A minibinder against Bilophila ferredoxin

The starting design is a 91-residue minibinder that lays a four-stranded sheet against the strands and neighbouring loops of its target, a ferredoxin from Bilophila. All structures and binding outcomes here are computed predictions, and none comes from an experiment.

Target sequence: MSIYRLVVDQDRCIACHACEASCKAAHDSAPGISLGTLLVDGPRFEDAAEEATPIIVKHARPEAPAPLAADGEPRVVLHTRYRACVQCPQPRCVEVCPKEALIRRESDGIVFIREEACVGCGACQKACPHHLIWVDPRKRKSVKCDQCKDRLDAGLDTACVTVCPTGALKLVRKERPGR

Starting binder sequence: SLLERRKKFALSEMRKNKDRLLELLKDEFGDDVTFEDVEEIIEEMKSGITISILEFNGLFIDVYTEIKGKKAVIEIYKEDEFIIIDIYILQ

Predicted complex (target, then binder):
Amino acid sequence: MSIYRLVVDQDRCIACHACEASCKAAHDSAPGISLGTLLVDGPRFEDAAEEATPIIVKHARPEAPAPLAADGEPRVVLHTRYRACVQCPQPRCVEVCPKEALIRRESDGIVFIREEACVGCGACQKACPHHLIWVDPRKRKSVKCDQCKDRLDAGLDTACVTVCPTGALKLVRKERPGR
Amino acid sequence: SLLERRKKFALSEMRKNKDRLLELLKDEFGDDVTFEDVEEIIEEMKSGITISILEFNGLFIDVYTEIKGKKAVIEIYKEDEFIIIDIYILQ
């Protein structure tokens, strides 16, 4: 994986979807294409069940009594995950590209598409095991999340992180690409 | 239940991969981390397992916990036969 990982602080996320909207705007995404998606489970009330999820305790604020249902109050279940390209260490999309338009950058492991070299053949879309590459019908080019590499190179955060109103979505950096 | 099966899977993978976990913890907290610290963290994390939403061809399990006073996520990614374990410090 790249040296960067998008992770959601479950204590702060309000499931507002601003992150995916900002990603669409920053990448000029065509209708029906979402390079990053906030997956949401909940919010819903859950009885004090035998299989209570530990997240409910942490989402109910660390200082709050856990479980909050000790006095009969309902527990809230909310779990989110930001789904975007994981920047594979051995990217199949790079291997299959007949134009060598996909590049894995060695310095940080970011996988991106050189738009000028892409002919929109869709080989990378078919090869992606995570289904996180699209062919944009207006551009006739493949598109994918590139971790906003140009913003990162300029010392900015990704578009999805920048817009997060609670600071829940974080870009965590490691010293070298993960396995 | 599905939750219990995924919790057992996550704990099993952490125990199988203590060397990897030690490496990751040393990268974040320094070389004085030991296998005893790894085992204590695994025992403390039994209550903090988060079930990730299934992606096509993959399963992400995020364990939200606190390590040495910092919020942390241990992520276990399974795709077919491949297991990836990583640690992310949130603050």

Binder Asp62 forms a salt bridge with target Arg81, and binder Glu75 pairs with target Arg5 and Arg81. Around these charges, the binder's Ile53, Phe56 and Phe60 rest against the target's Leu39, His131 and Arg81 respectively, while binder Val73, Tyr88 and Leu90 gather over target Val7. Each mutant is made from, and compared with, the best design so far, called the incumbent.

Predicted affinity for the Glu55Asp mutant goes up, and it becomes the incumbent. In the binder's first strand, Glu55 lies against target Arg83, which the shorter aspartate only grazes. The binder shifts, and its Asn57 loses a hydrogen bond to the backbone of target Pro129. A negative charge stays near the arginine, but the contacts do not explain the gain.

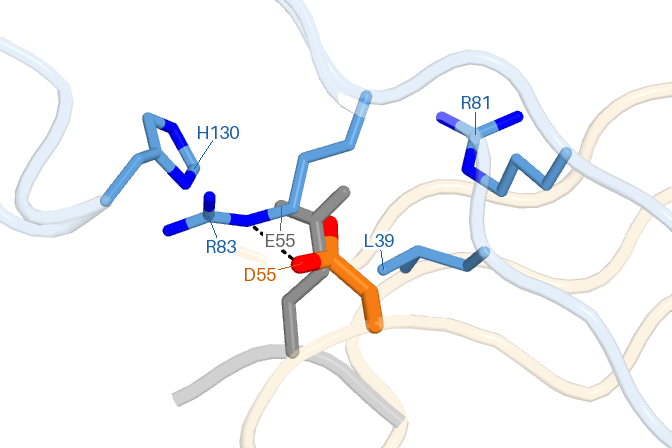
Glu55Asp, with the old side chain in gray, the new one in orange, and target Leu39, Arg81, Arg83 and His130 in blue. Each close-up shows one of several predicted models, with close polar atoms joined by dashes; the text goes by what most predictions agree on, which may be fewer bonds.

For Thr50Leu, the prediction is that binding improves, and the change is kept. The threonine, also in the first strand, rests on target His79, whereas the leucine finds no lasting partner. As the binder resettles, its Ile51 meets target Gln10 and His79 and its Ile53 meets target Arg81, although binder Asp80 loses a salt bridge to target Arg92. The benefit may therefore come through the packing of neighbouring residues.

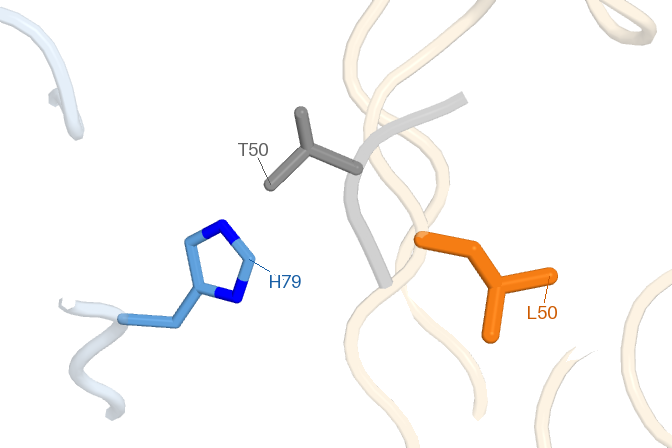
Thr50Leu beside target His79.

After Ile89Glu, computed affinity decreases sharply relative to the incumbent, which stays in place. Either side chain at this fourth-strand position only brushes target Val172. The binder moves, gaining hydrogen bonds to the target backbone at Gly178 and Arg179 but losing contacts that include the salt bridge from its Asp55 to target Arg83 and the packing of its Val73 on target Val7. Isoleucine suits a strand better than glutamate does, so it may be supporting the sheet.

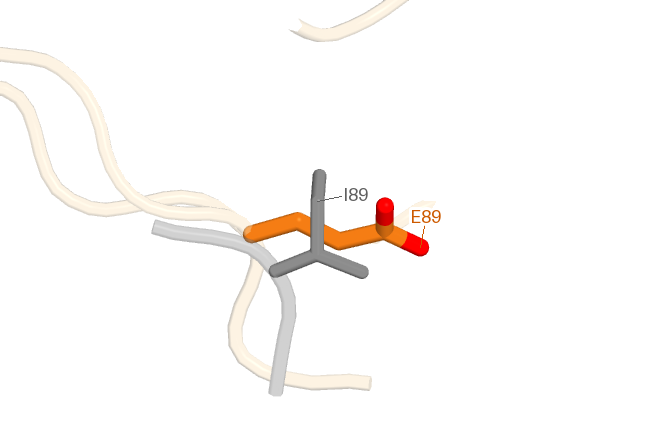
Ile89Glu, with no target residue near enough to draw.

The Asp62Ser mutant is expected to bind far less tightly than the incumbent and is set aside. Asp62, in the binder's second strand, pairs with target Arg81, which the neutral serine hardly reaches. The binder shifts, and its Phe60 and Tyr77 lose their packing against target Val86 and His130 respectively. The salt bridge appears to help position the surrounding interface.

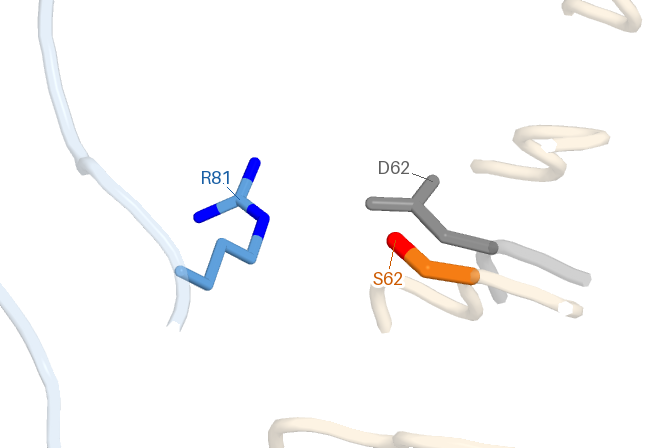
Asp62Ser beside target Arg81.

Predicted affinity for the Asp55Lys mutant goes down steeply, so aspartate stays. In the incumbent, Asp55 forms a salt bridge with target Arg83; with lysine, the binder cannot be placed reliably on the target. Repulsion between positive charges is a likely cause, consistent with both acidic residues being accommodated here.

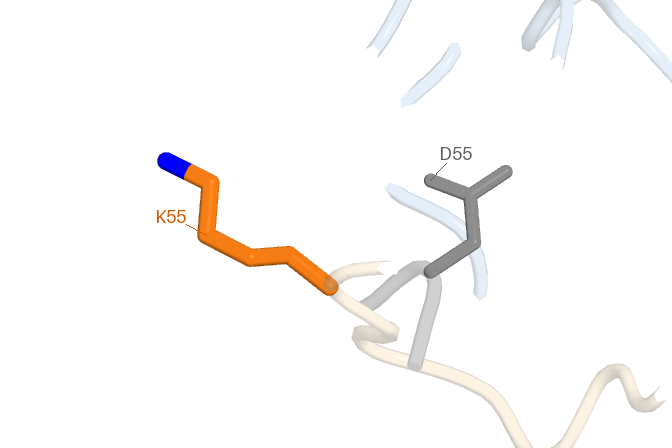
Asp55Lys, with the old binder laid onto the new pose and no target residue near enough to draw.

With Phe56Thr, Asp86Tyr and Ile87Gly together, modelled binding deteriorates greatly, and none is retained. In the incumbent, loop residue Phe56 lies against target His130 and His131. In its fourth strand, Asp86 forms a salt bridge with target Lys174, and the backbone of Ile87 hydrogen bonds to the same lysine. The mutant has no dependable bound arrangement. Loss of the ring, loss of the charge and a strand loosened by glycine could each contribute.

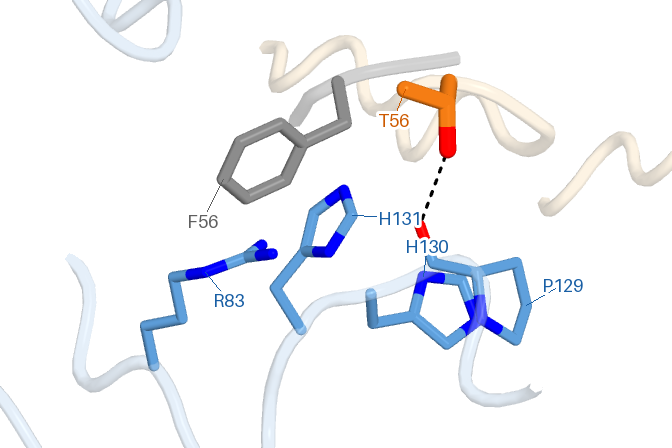
Phe56Thr among target Arg83, Pro129, His130 and His131.

Following Ile84Leu, computed affinity increases, and this mutant becomes the incumbent. The fourth-strand isoleucine only skims target Met1, while leucine settles against both Met1 and Arg179. Binder Asp27 gains a salt bridge to target Arg176, binder Ile51 reaches target Arg81, and binder Asn57 makes a backbone hydrogen bond with target Pro129, though binder Phe56 leaves target His130. Moving the side chain's branch outward seems to fit the ends of the target chain better.

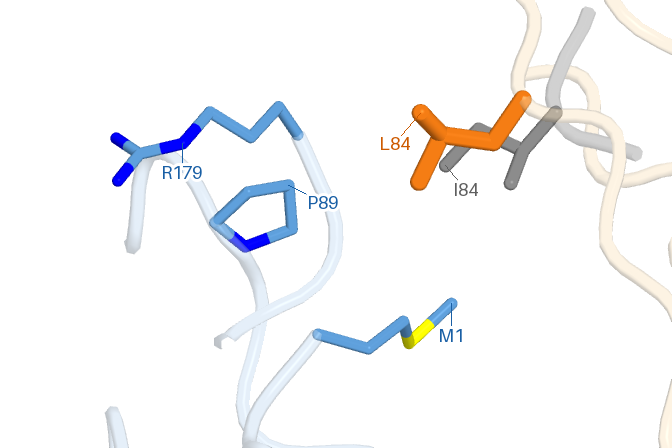
Ile84Leu with target Met1, Pro89 and Arg179.

The mutant combining Leu50Ile, Ser52Trp and Val73His is expected to bind much less tightly, and the incumbent stands. In the binder's first strand, Leu50 and Ser52 have only glancing contacts. The new isoleucine meets target His79, and the tryptophan spreads over target Leu39, His79, Thr80 and Arg81. Binder Ile49 and Ile51, however, lose their hold on that histidine, and in the third strand His73 merely grazes target Val7, where valine sat snugly. The new contacts may displace better ones, but no single change can be blamed.

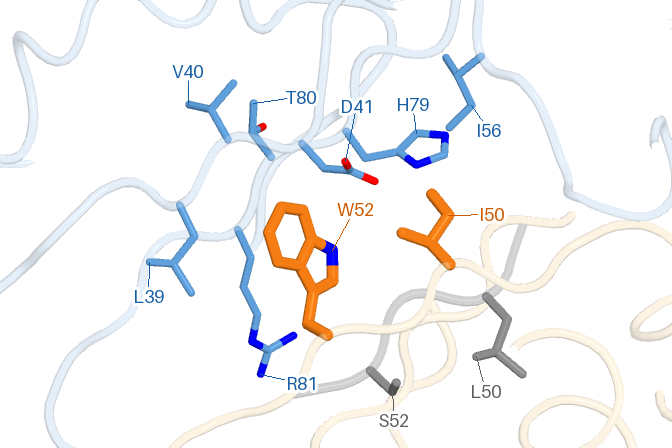
Ser52Trp and Leu50Ile with target Leu39, Val40, Asp41, Ile56, His79, Thr80 and Arg81.

Predicted affinity for the Leu50Arg mutant falls a long way, and leucine remains. Leucine just brushes target Ala60, whereas arginine lies along target Gln10 and His79. Binder Ile49 and Ile51 again lose target His79, and Ile51 also loses target Arg81. Threonine, isoleucine and arginine at binder position 50 all touch His79 in less favoured designs, suggesting that this patch is better left to the flanking isoleucines.

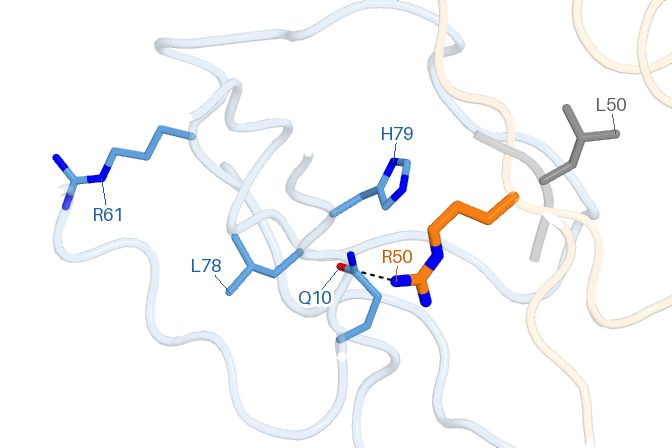
Leu50Arg with target Gln10, Arg61, Leu78 and His79.

For Ile51Glu, Ser52Lys and Phe82Gly together, predicted binding deteriorates severely, and the changes are dropped. The incumbent's Ile51 rests against target Gln10, His79 and Arg81, its Ser52 grazes target Lys58, and its fourth-strand Phe82 covers target Pro89. No trustworthy complex emerges for the mutant. Removing hydrophobic packing at separate sites is a plausible cause, although the effects cannot be told apart here.

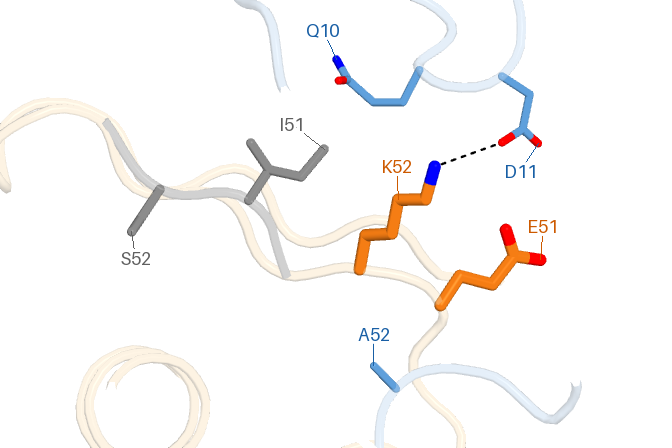
Ile51Glu and Ser52Lys, with the old binder laid onto the new pose, near target Gln10, Asp11 and Ala52.

After Ser52Glu, modelled affinity decreases, leaving the incumbent unchanged. A faint contact with target Lys58 gives way to faint contacts with target Ile56 and Val57. Binder Ile51 and Asp55 come away from target Arg81 and His130 respectively, and the backbone bond to target Pro129 disappears. The longer, charged side chain seems to disturb its neighbours without finding a partner of its own.

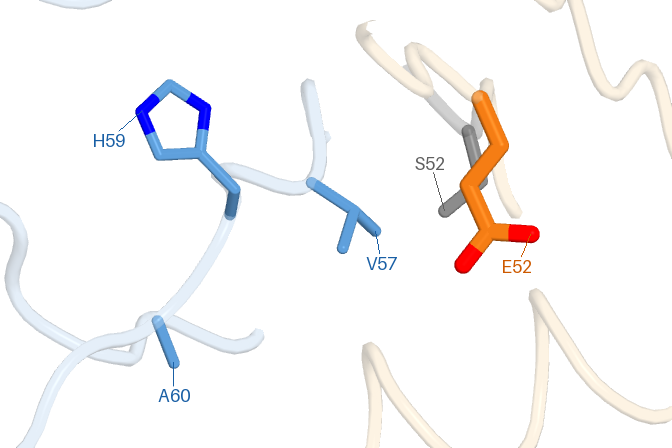
Ser52Glu near target Val57, His59 and Ala60.

The mutant carrying Asn57Ser, Asp80Thr and Leu90Phe is expected to bind less tightly and is not adopted. All are in binder loops. Ser57 leans on target His130 but lacks the asparagine's backbone bond to target Pro129, and position 80 has no stable contact before or after. Phe90 keeps the leucine's contacts with target Val7, Asp9 and Lys170 and adds Val8. The binder shifts, and the lost hydrogen bond may outweigh the added packing, though the changes are not tested separately.

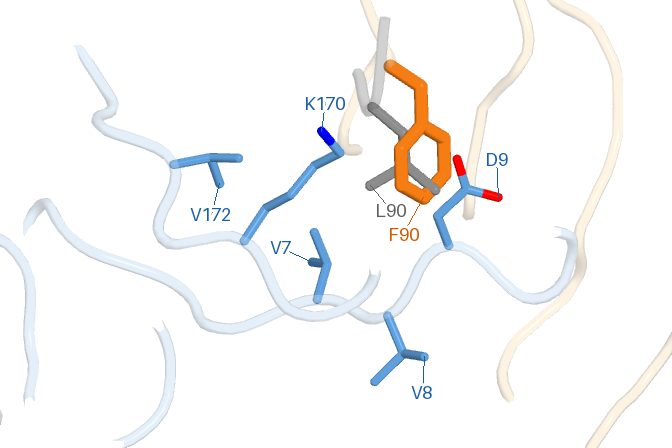
Leu90Phe with target Val7, Val8, Asp9, Lys170 and Val172.

Predicted affinity for the Thr65Ile, Glu66Leu and Asp80Asn mutant goes up, and all three changes pass into the incumbent. Neither the second-strand positions 65 and 66 nor loop position 80 holds a steady contact with the target, before or after. Binder Phe56 regains target His130, while binder Ile51 loses target Arg81. An effect within the binder's own fold is possible, but the contacts leave the gain unexplained.

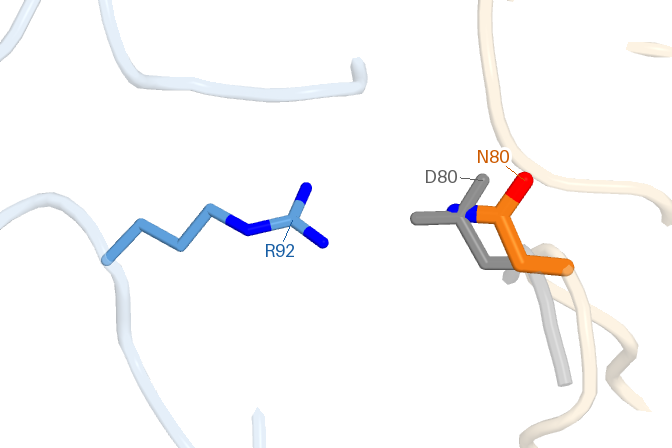
Asp80Asn near target Arg92.

With Tyr88Thr, computed binding deteriorates, so tyrosine is kept. From the fourth strand its ring spans target Arg5, Val7, Val172 and Lys174, whereas threonine reaches only the valines. Binder Asp86 gains a salt bridge to target Arg5, but binder Phe56 and Asn57 lose contact with target His130 and Pro129. The ring probably helps by covering the aliphatic stems of the basic residues as well as the valines.

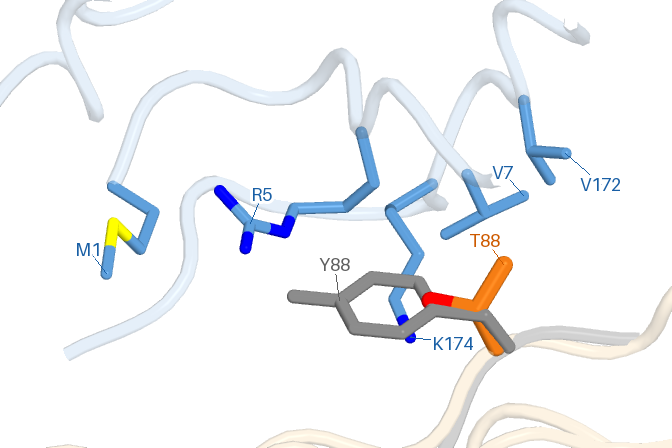
Tyr88Thr with target Met1, Arg5, Val7, Val172 and Lys174.

Following Phe82Leu, predicted affinity decreases greatly, and the incumbent holds. Binder Phe82 sits against target Pro89, and the leucine mutant finds no convincing placement. Aromatic faces pack well against proline rings, so hydrophobicity alone may be insufficient here. This agrees with the earlier loss in the mutant containing Phe82Gly.

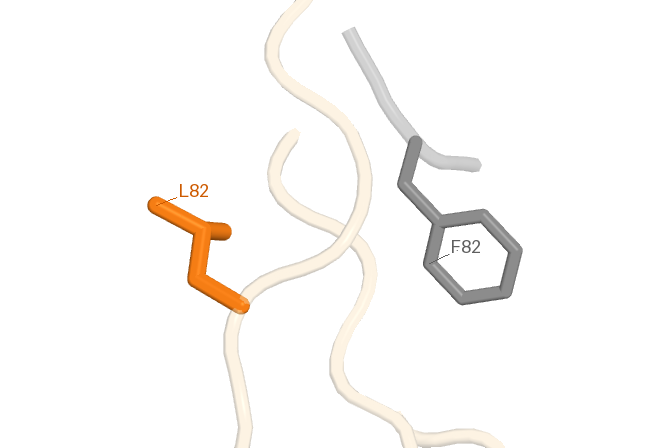
Phe82Leu, with the old binder laid onto the new pose and no target residue near enough to draw.

The Phe60Asn mutant is expected to bind far less tightly and is discarded. In the binder's second strand, Phe60 lies against target Arg81, Val86 and His130. With asparagine, the binder's position becomes uncertain. A small polar amide presumably cannot replace a broad ring that suits arginine, valine and histidine at once.

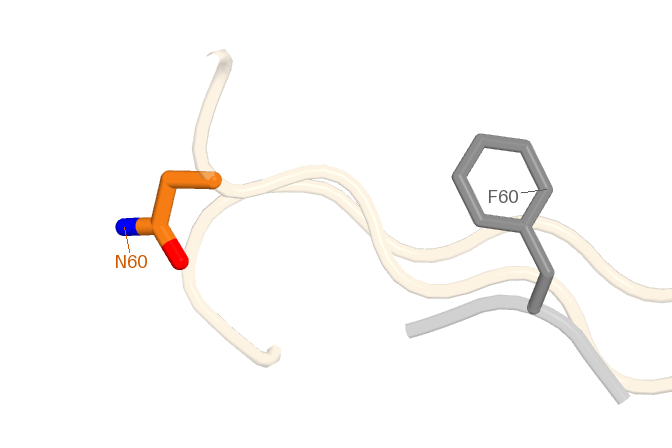
Phe60Asn, with the old binder laid onto the new pose and no target residue near enough to draw.

Predicted affinity for the Ser52Asp mutant goes down sharply, and serine stays. In the present incumbent, the backbone of Ser52 hydrogen bonds to that of target Ile55 and Ile56. Aspartate keeps no lasting contact, binder Asp55 loses its packing against target Arg83, and binder Asn57 parts from target Pro129. Every replacement tried at position 52, alone or in company, is larger or charged and fares worse, suggesting that a small neutral residue fits best.

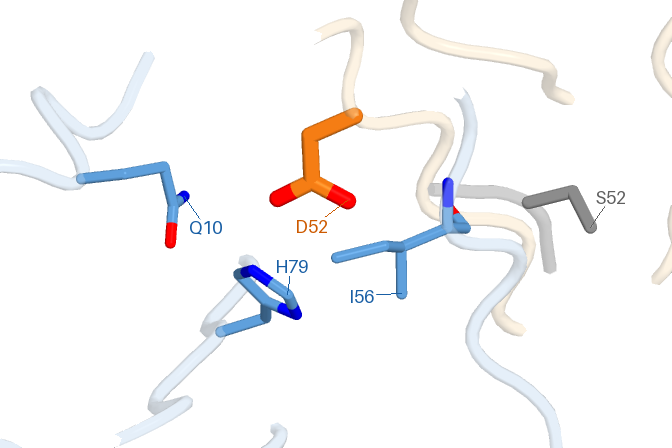
Ser52Asp, with the old binder laid onto the new pose, near target Gln10, Ile56 and His79.

The best design overall carries Thr50Leu, Glu55Asp, Thr65Ile, Glu66Leu, Asp80Asn and Ile84Leu. It is predicted to bind far better than the starting design, and its interface is modelled with confidence.

Final binder sequence: SLLERRKKFALSEMRKNKDRLLELLKDEFGDDVTFEDVEEIIEEMKSGILISILDFNGLFIDVYILIKGKKAVIEIYKENEFILIDIYILQ

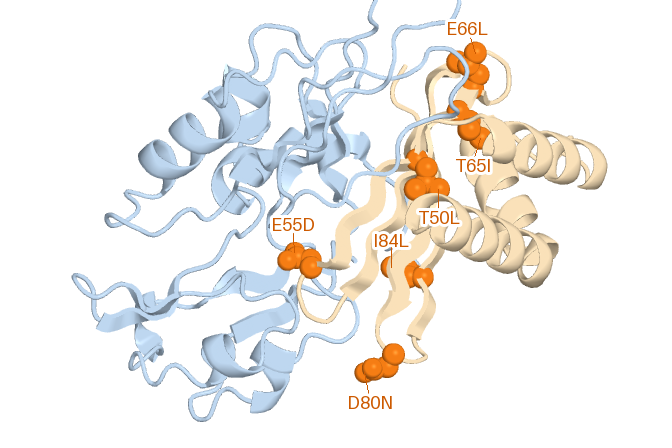
The final complex, with the target in pale blue, the binder in pale orange and the side chains that differ from the start as orange spheres.

The predictions favour a binder that meets this target's basic residues with acids. Binder Asp62 pairs with target Arg81 and binder Asp55 with target Arg83, and neutralising the former or reversing the latter is very costly. Binder Glu75, between target Arg5 and Arg81, and binder Asp86, at target Lys174, follow the same pattern, though neither is tested alone. Aromatic rings are favoured at binder position 60, against target Arg81, Val86 and His130; at 82, against target Pro89; and at 88, over target Val7 and Val172. Leucine is preferred at binder positions 84 and 50, the latter apparently leaving target His79 to binder Ile49 and Ile51, and serine is preferred at 52, where the backbones pair.

The predictions argue against shrinking those rings, adding bulk or charge at binder position 52, crowding the isoleucines off target His79, or making binder Ile89 acidic even though it scarcely meets the target. They favour modest adjustments of length, branching and hydrophobicity that leave the central salt bridges and aromatic contacts in place.